A phenylalanine on a helix was the only aromatic residue at this site on Spiroplasma dihydrofolate reductase, where it lay among aliphatic and polar side chains. The binder was a nanobody, and both chains are numbered sequentially, without an antibody scheme. All structures and binding outcomes here were computed predictions, and none was measured in an assay.

Target sequence: MISFLWAQTESGIIGKDNQLPWNIKEEMQHFINYTKGKTVLMGRNTWESLSVKPLPNRKNILITSRKLEKSYNNLEISKNLKEILEKYKSTNEELVVIGGSQIYSTAFDYADKLVISVIKEEYQGDKYAPKWDKNDFNLTKEENYKEFTVYYYERY

Starting nanobody: QLQLVESGGGLVQAGGSMRLSCAASRNEDLNLMGWHRQAPGKQRELVAKIFDDHIDYADSVKGRFTISRDNTKNTVYLQMNSLKVEDTAVYYCAAARSPFSNRYWGQGTQVTVSS

The two are predicted to dock like this:
């Protein structure tokens, strides 16, 4: 099973200069809680932006054709995004795609679930959430917080 | 505006112990706090970090160094036991609000281990 997880403004901003434009503790805690104990998948730009890498207490998959200088116990490196996505598509084990924008766009047709935080305050940025058709997904849950709302979607 | 202030460094004999402290200048929620070190002519390397409830150590210090933090004071500590000459370095405190935010760095404190 494949879930996509991101946070965006209402206008669709997900990043600025390879960082989050906002600093919202409860949204970051939501990310940590949702992904803990699961497998996360990311591209190289997202990996390079992490202040903590690999993310602890979860399996990390990095999609890159380049070799890393270091090895890590909880990190898998793959150059074959499609192979990883097809493996998880057919199982009950959840793969959580956490970015960046190019990985979201490339992998989107594999998404079974979308978990989207919408930040209430607007921010400027240079990276955007993937475009997607809401008619393809059923909204199953909303969780409202002071500074953001989390929307849970499932593909029909 | 957030500043990290290290203290506790100095000269110590091999086999000895030393405790480093690092305090944040403001009471902020910091998900990551930790220590890095840089020996002369070498790249800065991770020594120990606390992220959420997870603690990680460099292999070279496991069993000798202990990291801990006081969340009420935004202070992180590094207890260094069984010190070796190879532990001689400038030790830097690091902190971040999240894995996706920029790190803050302290100015560093010198630790010198004499044989």
């Amino acid at each position: 099973m494949i879930s996509f997880l991101w946070a965006q403004t209402e206008s669709g901003i997900i990043g600025k200069d390879n960082q989050l434009p906002w600093n919202i503790k409860e949204e970051m805690q939501h990310f940590i809680n949702y992904t803990k104990g699961k497998t996360v998948l990311m591209g190289r730009n997202t990996w390079e932006s992490l202040s903590v890498k690999p993310l602890p207490n979860r399996k990390n998959i990095l999609i890159t054709s380049r070799k890393l200088e270091k090895s890590y116990n909880n990190l898998e490196i793959s150059k074959n995004l499609k192979e990883i996505l097809e493996k998880y598509k057919s199982t009950n084990e959840e793969l959580v795609v956490i970015g960046g924008s190019q990985i979201y766009s490339t992998a989107f047709d594999y998404a079974d679930k979308l978990v989207i935080s919408v930040i209430k305050e607007e921010y400027q940025g240079d990276k955007y959430a993937p475009k997607w058709d809401k008619n393809d997904f059923n909204l199953t849950k909303e969780e409202n917080y002071k500074e953001f709302t989390v929307y849970y979607y499932e593909r029909y | 505006q957030l500043q990290l202030v290290e203290s506790g460094g100095g000269l110590v004999q091999a086999g000895g112990s030393m405790r480093l402290s690092c305090a944040a200048s403001r009471n902020e929620d910091l998900n990551l706090m930790g220590w890095h070190r840089q020996a002369p002519g070498k790249q800065r390397e991770l020594v120990a970090k606390i992220f959420d409830d997870h603690i990680d150590y460099a292999d070279s210090v496991k069993g000798r160094f202990t990291i801990s933090r006081d969340n009420t004071k935004n202070t992180v500590y590094l207890q260094m036991n069984s010190l070796k000459v190879e532990d001689t370095a400038v030790y830097y405190c690091a902190a971040a609000r999240s894995p996706f935010s920029n790190r803050y760095w302290g100015q560093g404190t010198q630790v010198t281990v004499s044989s």

Each trial made one mutation in the working design, the best nanobody up to that point.

## Trial 1: Ser98 to Thr

Predicted binding after mutating Ser98 to Thr in CDR3 was worse than that of the starting design. Neither version was placed reliably on the target, so no contact could explain the cost of the added methyl group.

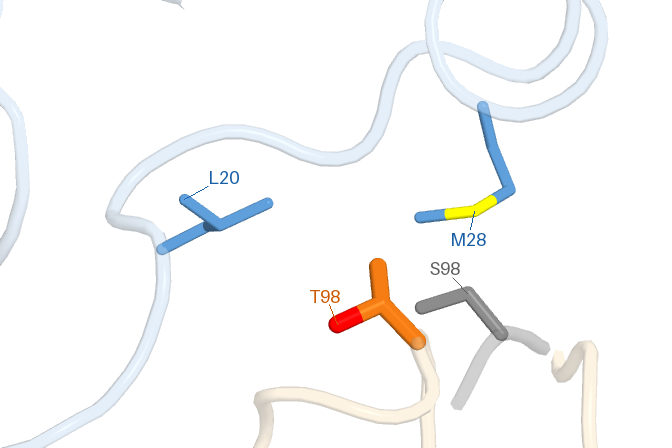
Ser98 to Thr near target Leu20 and Met28, with the old side chain gray, the new one orange and target residues blue. Each close-up shows one of several predicted models, with close polar atoms joined by dashes; only those that persist from model to model count as bonds in the text.

## Trial 2: Phe51 to Leu

The CDR2 variant Phe51 to Leu had lower computed affinity than the working design. The aromatic ring may have mattered, but both poses were uncertain.

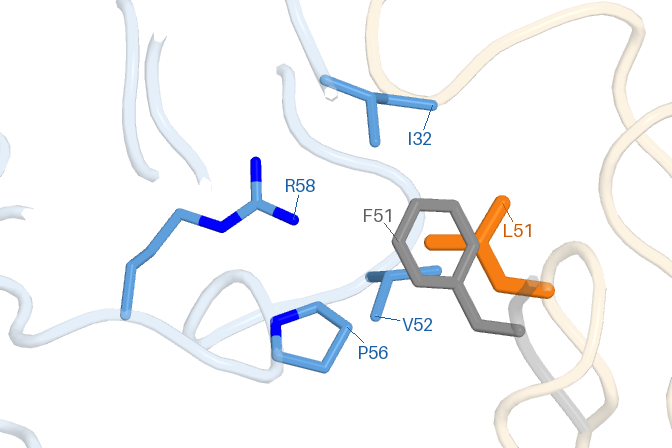
Phe51 to Leu, with target Ile32, Val52, Pro56 and Arg58.

## Trial 3: Phe100 to Tyr

For modelled binding, Phe100 to Tyr in CDR3 was detrimental. The ring gained only a hydroxyl, whose effect could not be traced without a dependable structure.

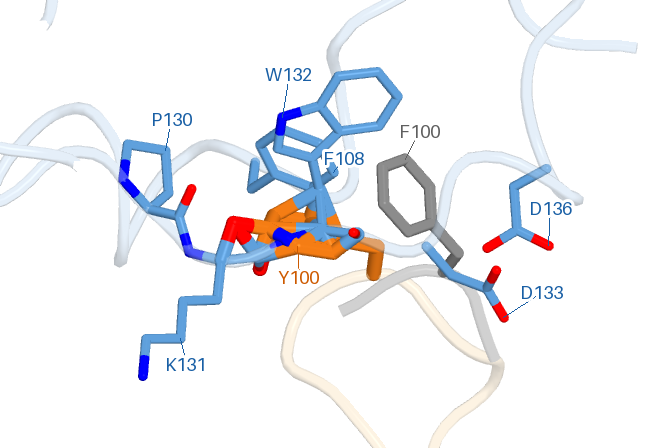
Phe100 to Tyr, with the old binder laid onto the new pose near target Phe108, Pro130 and Trp132.

## Trial 4: Asp53 to Tyr

Asp53 to Tyr in CDR2 left predicted affinity lower. A small acid gave way to a large neutral ring, and the interface remained too uncertain to show why this hurt.

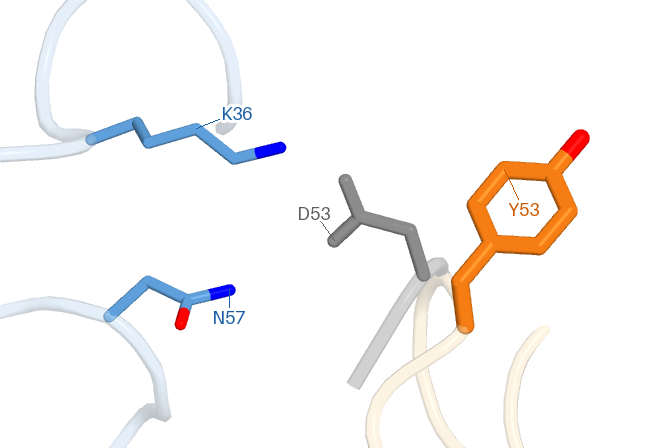
Asp53 to Tyr, with target Lys36 and Asn57.

## Trial 5: His54 to Met

With His54 to Met in CDR2, computed binding went down. Methionine lacked the imidazole's hydrogen-bonding groups, though neither model established a partner for them.

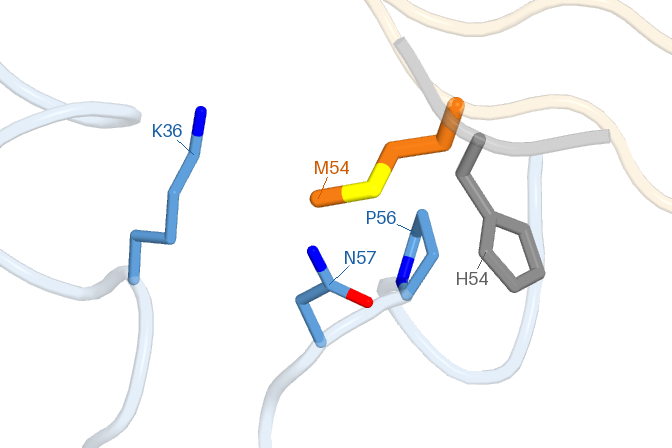
His54 to Met, with target Lys36, Pro56 and Asn57.

## Trial 6: Leu32 to Thr

Judged against the working design, Leu32 to Thr in CDR1 diminished predicted binding. The side chain became smaller and more polar, again without trustworthy contacts to interpret. The starting sequence remained the working design.

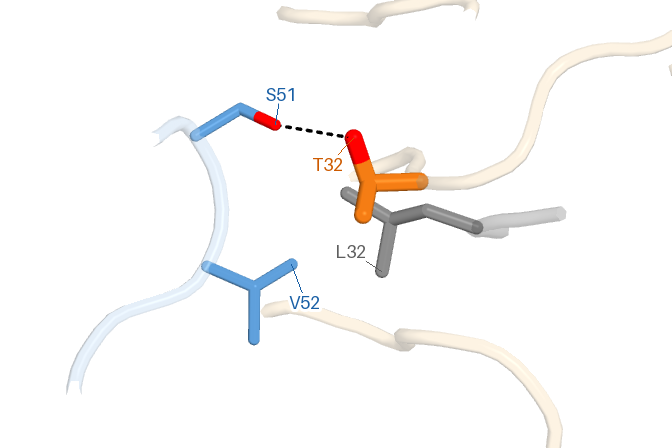
Leu32 to Thr, with target Ser51 and Val52.

## Trial 7: Asp29 to Tyr

Modelled binding after Asp29 to Tyr in CDR1 was better than that of the working design. The previously unsettled nanobody now took a defined position, with Tyr29 against target Lys25. A broad ring plausibly suited the lysine's long hydrocarbon stem better than a short carboxylate did. The mutation was carried forward.

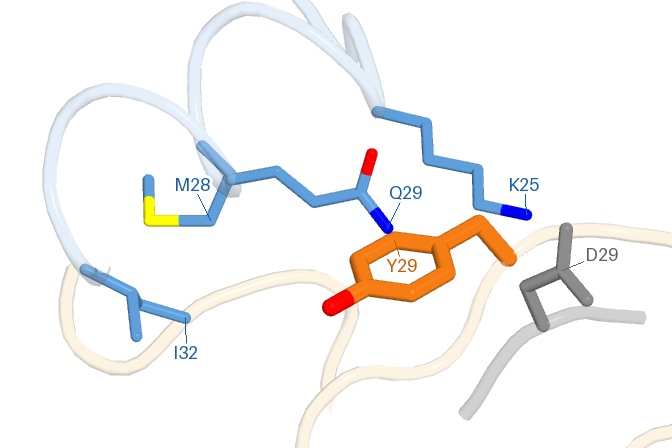
Asp29 to Tyr, with target Lys25, Met28, Gln29 and Ile32.

## Trial 8: Asp53 to Thr

The Asp53 to Thr variant's expected affinity was lower than that of the working design. Asp53 had formed a salt bridge with target Lys36, whereas the variant had no reliable placement. Threonine, like tyrosine earlier, removed the negative charge, a likely cause of both results. Aspartate stayed.

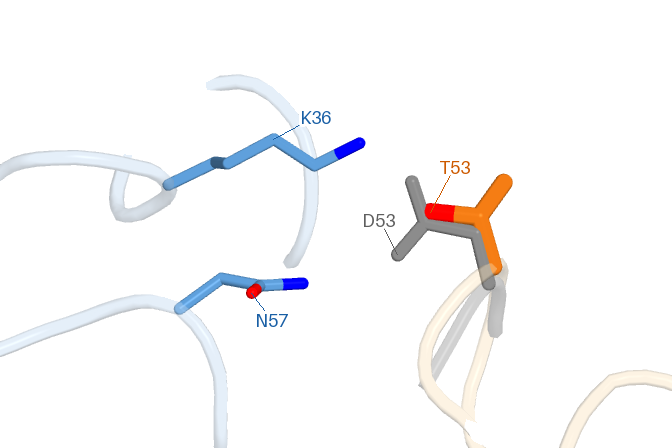
Asp53 to Thr, with target Lys36 and Asn57.

## Trial 9: Glu28 to His

For predicted binding, Glu28 to His in CDR1 was about neutral. Glutamate had hydrogen-bonded to target Asn23, while histidine found no lasting partner, suggesting that this bond contributed little. Glu28 was retained.

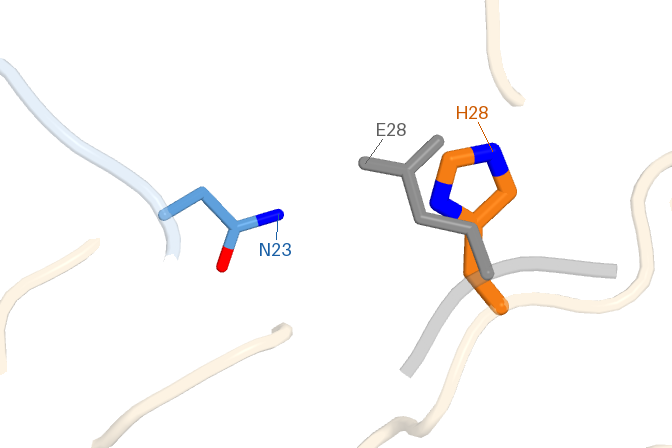
Glu28 to His, with target Asn23.

## Trial 10: Pro99 to Ala

Pro99 to Ala in CDR3 left computed affinity higher. Proline had rested against target Met28 and Leu55, and its backbone had hydrogen-bonded to target Ser51. Alanine gave up that packing but kept the backbone-to-backbone bond with Ser51, and binder Asp52 gained a hydrogen bond to target Gln29. Removing the proline ring may have let the loop settle more comfortably. Ala99 joined the working design.

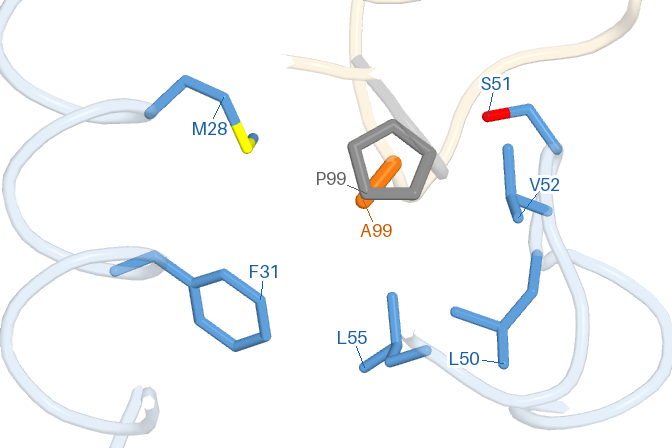
Pro99 to Ala, with target Met28, Phe31, Ser51 and Leu55.

## Trial 11: Glu28 to Ile

With Glu28 to Ile, modelled binding fell sharply. Glutamate by now only grazed target Asn23, yet the variant lost its defined pose, which so slight a contact did not explain. Since histidine had been tolerated, isoleucine's branching or hydrophobicity seemed a likelier cause than the lost charge. The mutation was dropped.

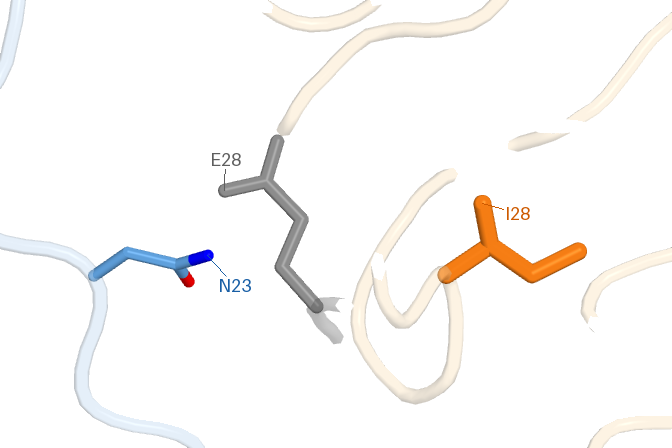
Glu28 to Ile, with the variant laid onto the earlier design's pose near target Asn23.

## Trial 12: Ala99 to Gly

Judged against the working design, Ala99 to Gly greatly diminished predicted binding. Alanine's backbone had paired with that of target Ser51, but the glycine variant could not be placed with confidence. If proline was too restrictive, glycine was perhaps too flexible. Alanine, lying between them, stayed.

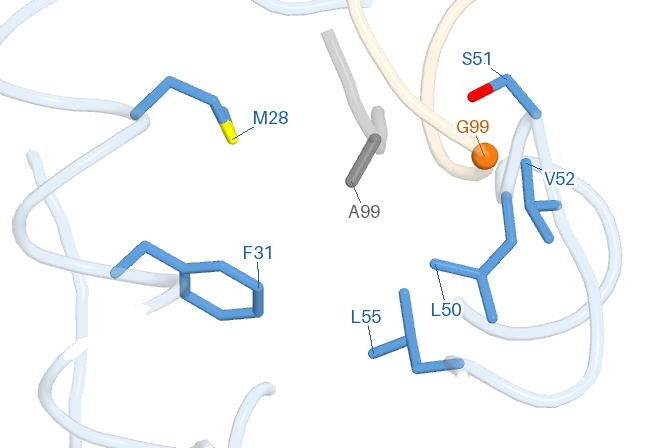
Ala99 to Gly, with the variant laid onto the earlier design's pose near target Met28, Phe31 and Ser51.

## Trial 13: Ser101 to Phe

Computed binding after Ser101 to Phe in CDR3 was far worse than that of the working design. Serine had only brushed target Gln19, Ser49 and Ser51. The new ring lay against target Gln19 and Leu20, but binder Phe100 lost contact with target Thr46. The added bulk apparently unseated a more valuable neighbour, and serine was kept.

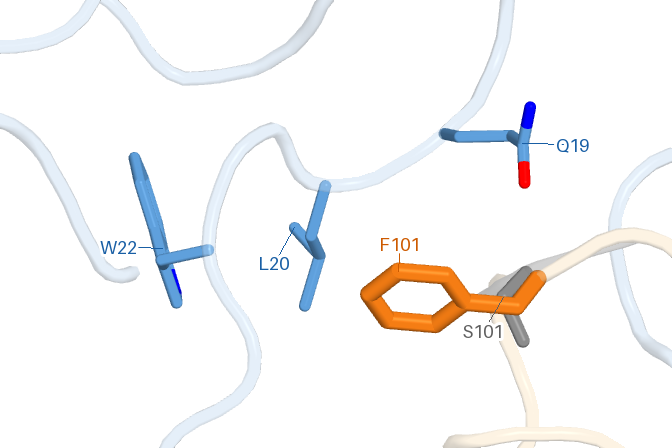
Ser101 to Phe, with target Gln19, Leu20 and Trp22.

## Trial 14: Asn102 to Tyr

The CDR3 variant Asn102 to Tyr had much lower expected affinity than the working design. Asparagine had nestled against target Gln19 and made a backbone hydrogen bond to it, while with tyrosine the whole pose became uncertain. The ring may have been too large for this close approach and was not kept.

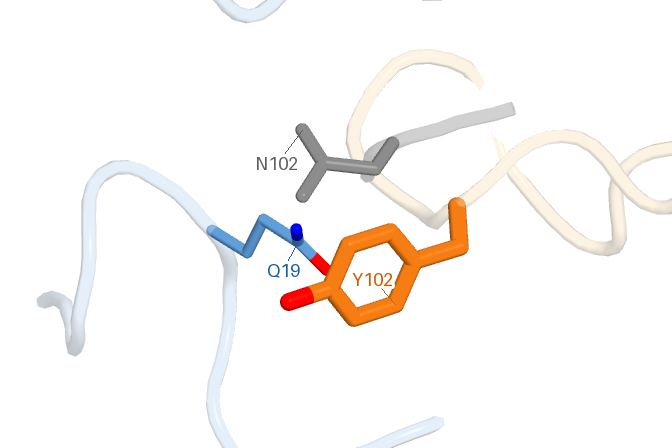
Asn102 to Tyr, with target Gln19.

## Trial 15: Lys49 to Tyr

For predicted binding, Lys49 to Tyr in CDR2 was strongly beneficial. Lysine had scarcely reached target Val52, whereas tyrosine packed against it, probably offering the nonpolar valine a better partner than a charged, flexible chain. Binder Phe51 also gained contact with target Ile32, and binder His54 a hydrogen bond to target Asn57.

In exchange, binder Asp52 lost its hydrogen bond to target Gln29 and its salt bridge with target Lys36, and binder Arg103 no longer rested on target Ser51. The gains seemed to outweigh these losses, and Tyr49 was carried forward.

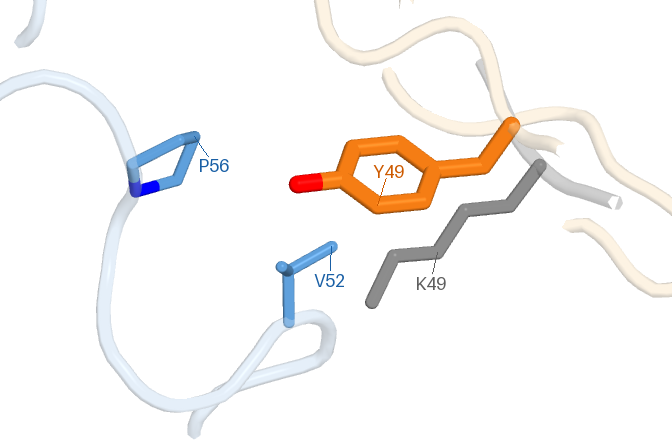
Lys49 to Tyr, with target Val52 and Pro56.

## Trial 16: Asn102 to Lys

Asn102 to Lys left modelled affinity far lower. The packing and backbone hydrogen bond at target Gln19 dwindled to a glancing touch. Binder Tyr29 and His54 lost hydrogen bonds to target Asn23 and Asn57, respectively, and binder Leu32 came away from target Val52. Binder Asp52 regained its links to target Gln29 and Lys36, but this did not compensate. Like tyrosine, lysine may have been too long here, and Asn102 stayed.

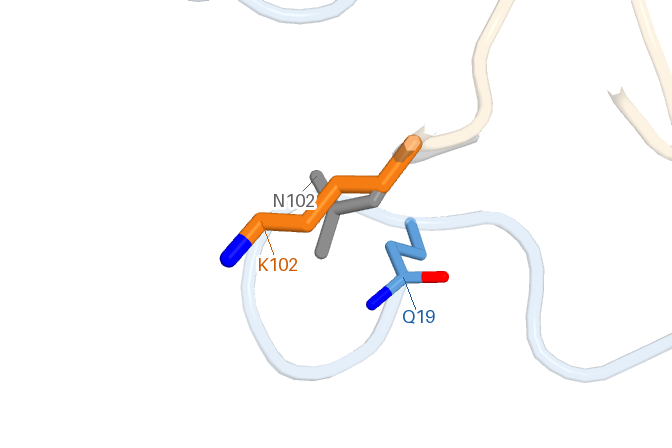
Asn102 to Lys, with target Gln19.

## Trial 17: Phe100 to Leu

With Phe100 to Leu, computed binding dropped steeply. The ring had sat among target Leu20, Phe31, Thr46, Leu50 and Ile98. Leucine kept the backbone hydrogen bond with Leu20 and the packing against Leu20 and Leu50, but no longer reached the others, including the aromatic Phe31. Binder Leu32 and His54 also lost their contacts with target Val52 and Asn57, although binder Arg103 again lay against target Ser51. Leucine apparently underfilled a largely nonpolar pocket, which might equally have disfavored tyrosine's hydroxyl earlier. Phe100 was retained.

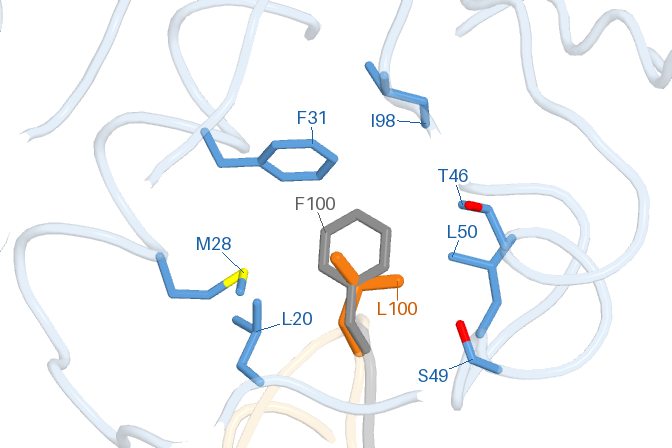
Phe100 to Leu, with target Leu20, Phe31, Thr46, Leu50 and Ile98.

## What the predictions favored

The best design of the series combined Asp29 to Tyr, Lys49 to Tyr and Pro99 to Ala. It had a confidently modelled interface and was predicted to bind far better than the start.

Final nanobody: QLQLVESGGGLVQAGGSMRLSCAASRNEYLNLMGWHRQAPGKQRELVAYIFDDHIDYADSVKGRFTISRDNTKNTVYLQMNSLKVEDTAVYYCAAARSAFSNRYWGQGTQVTVSS

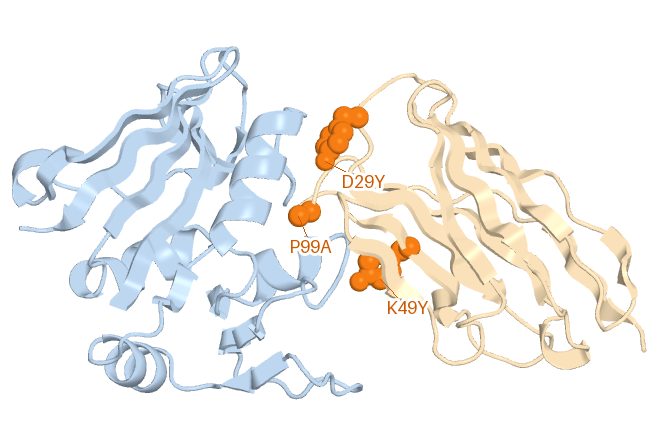
The whole final complex, with the target pale blue, the binder pale orange and the side chains that differ from the start as orange spheres.

The predictions favored a CDR3 that placed Phe100 in the pocket lined by target Phe31 and paired its backbone with target Leu20, Ser49 and Ser51. Around that ring they preferred compact residues: Ala99, Ser101 and Asn102.

Elsewhere they favored aromatic or aliphatic packing, with binder Tyr29 against target Lys25 and binder Leu32, Tyr49 and Phe51 around target Val52. Polar support came from an acid at binder position 53 facing target Lys36, and from binder His54 hydrogen-bonding to target Asn57.

On the binder, they disfavored proline and especially glycine at 99, leucine or tyrosine at 100, added bulk at 98, 101 or 102, isoleucine at 28, and loss of the charge at 53.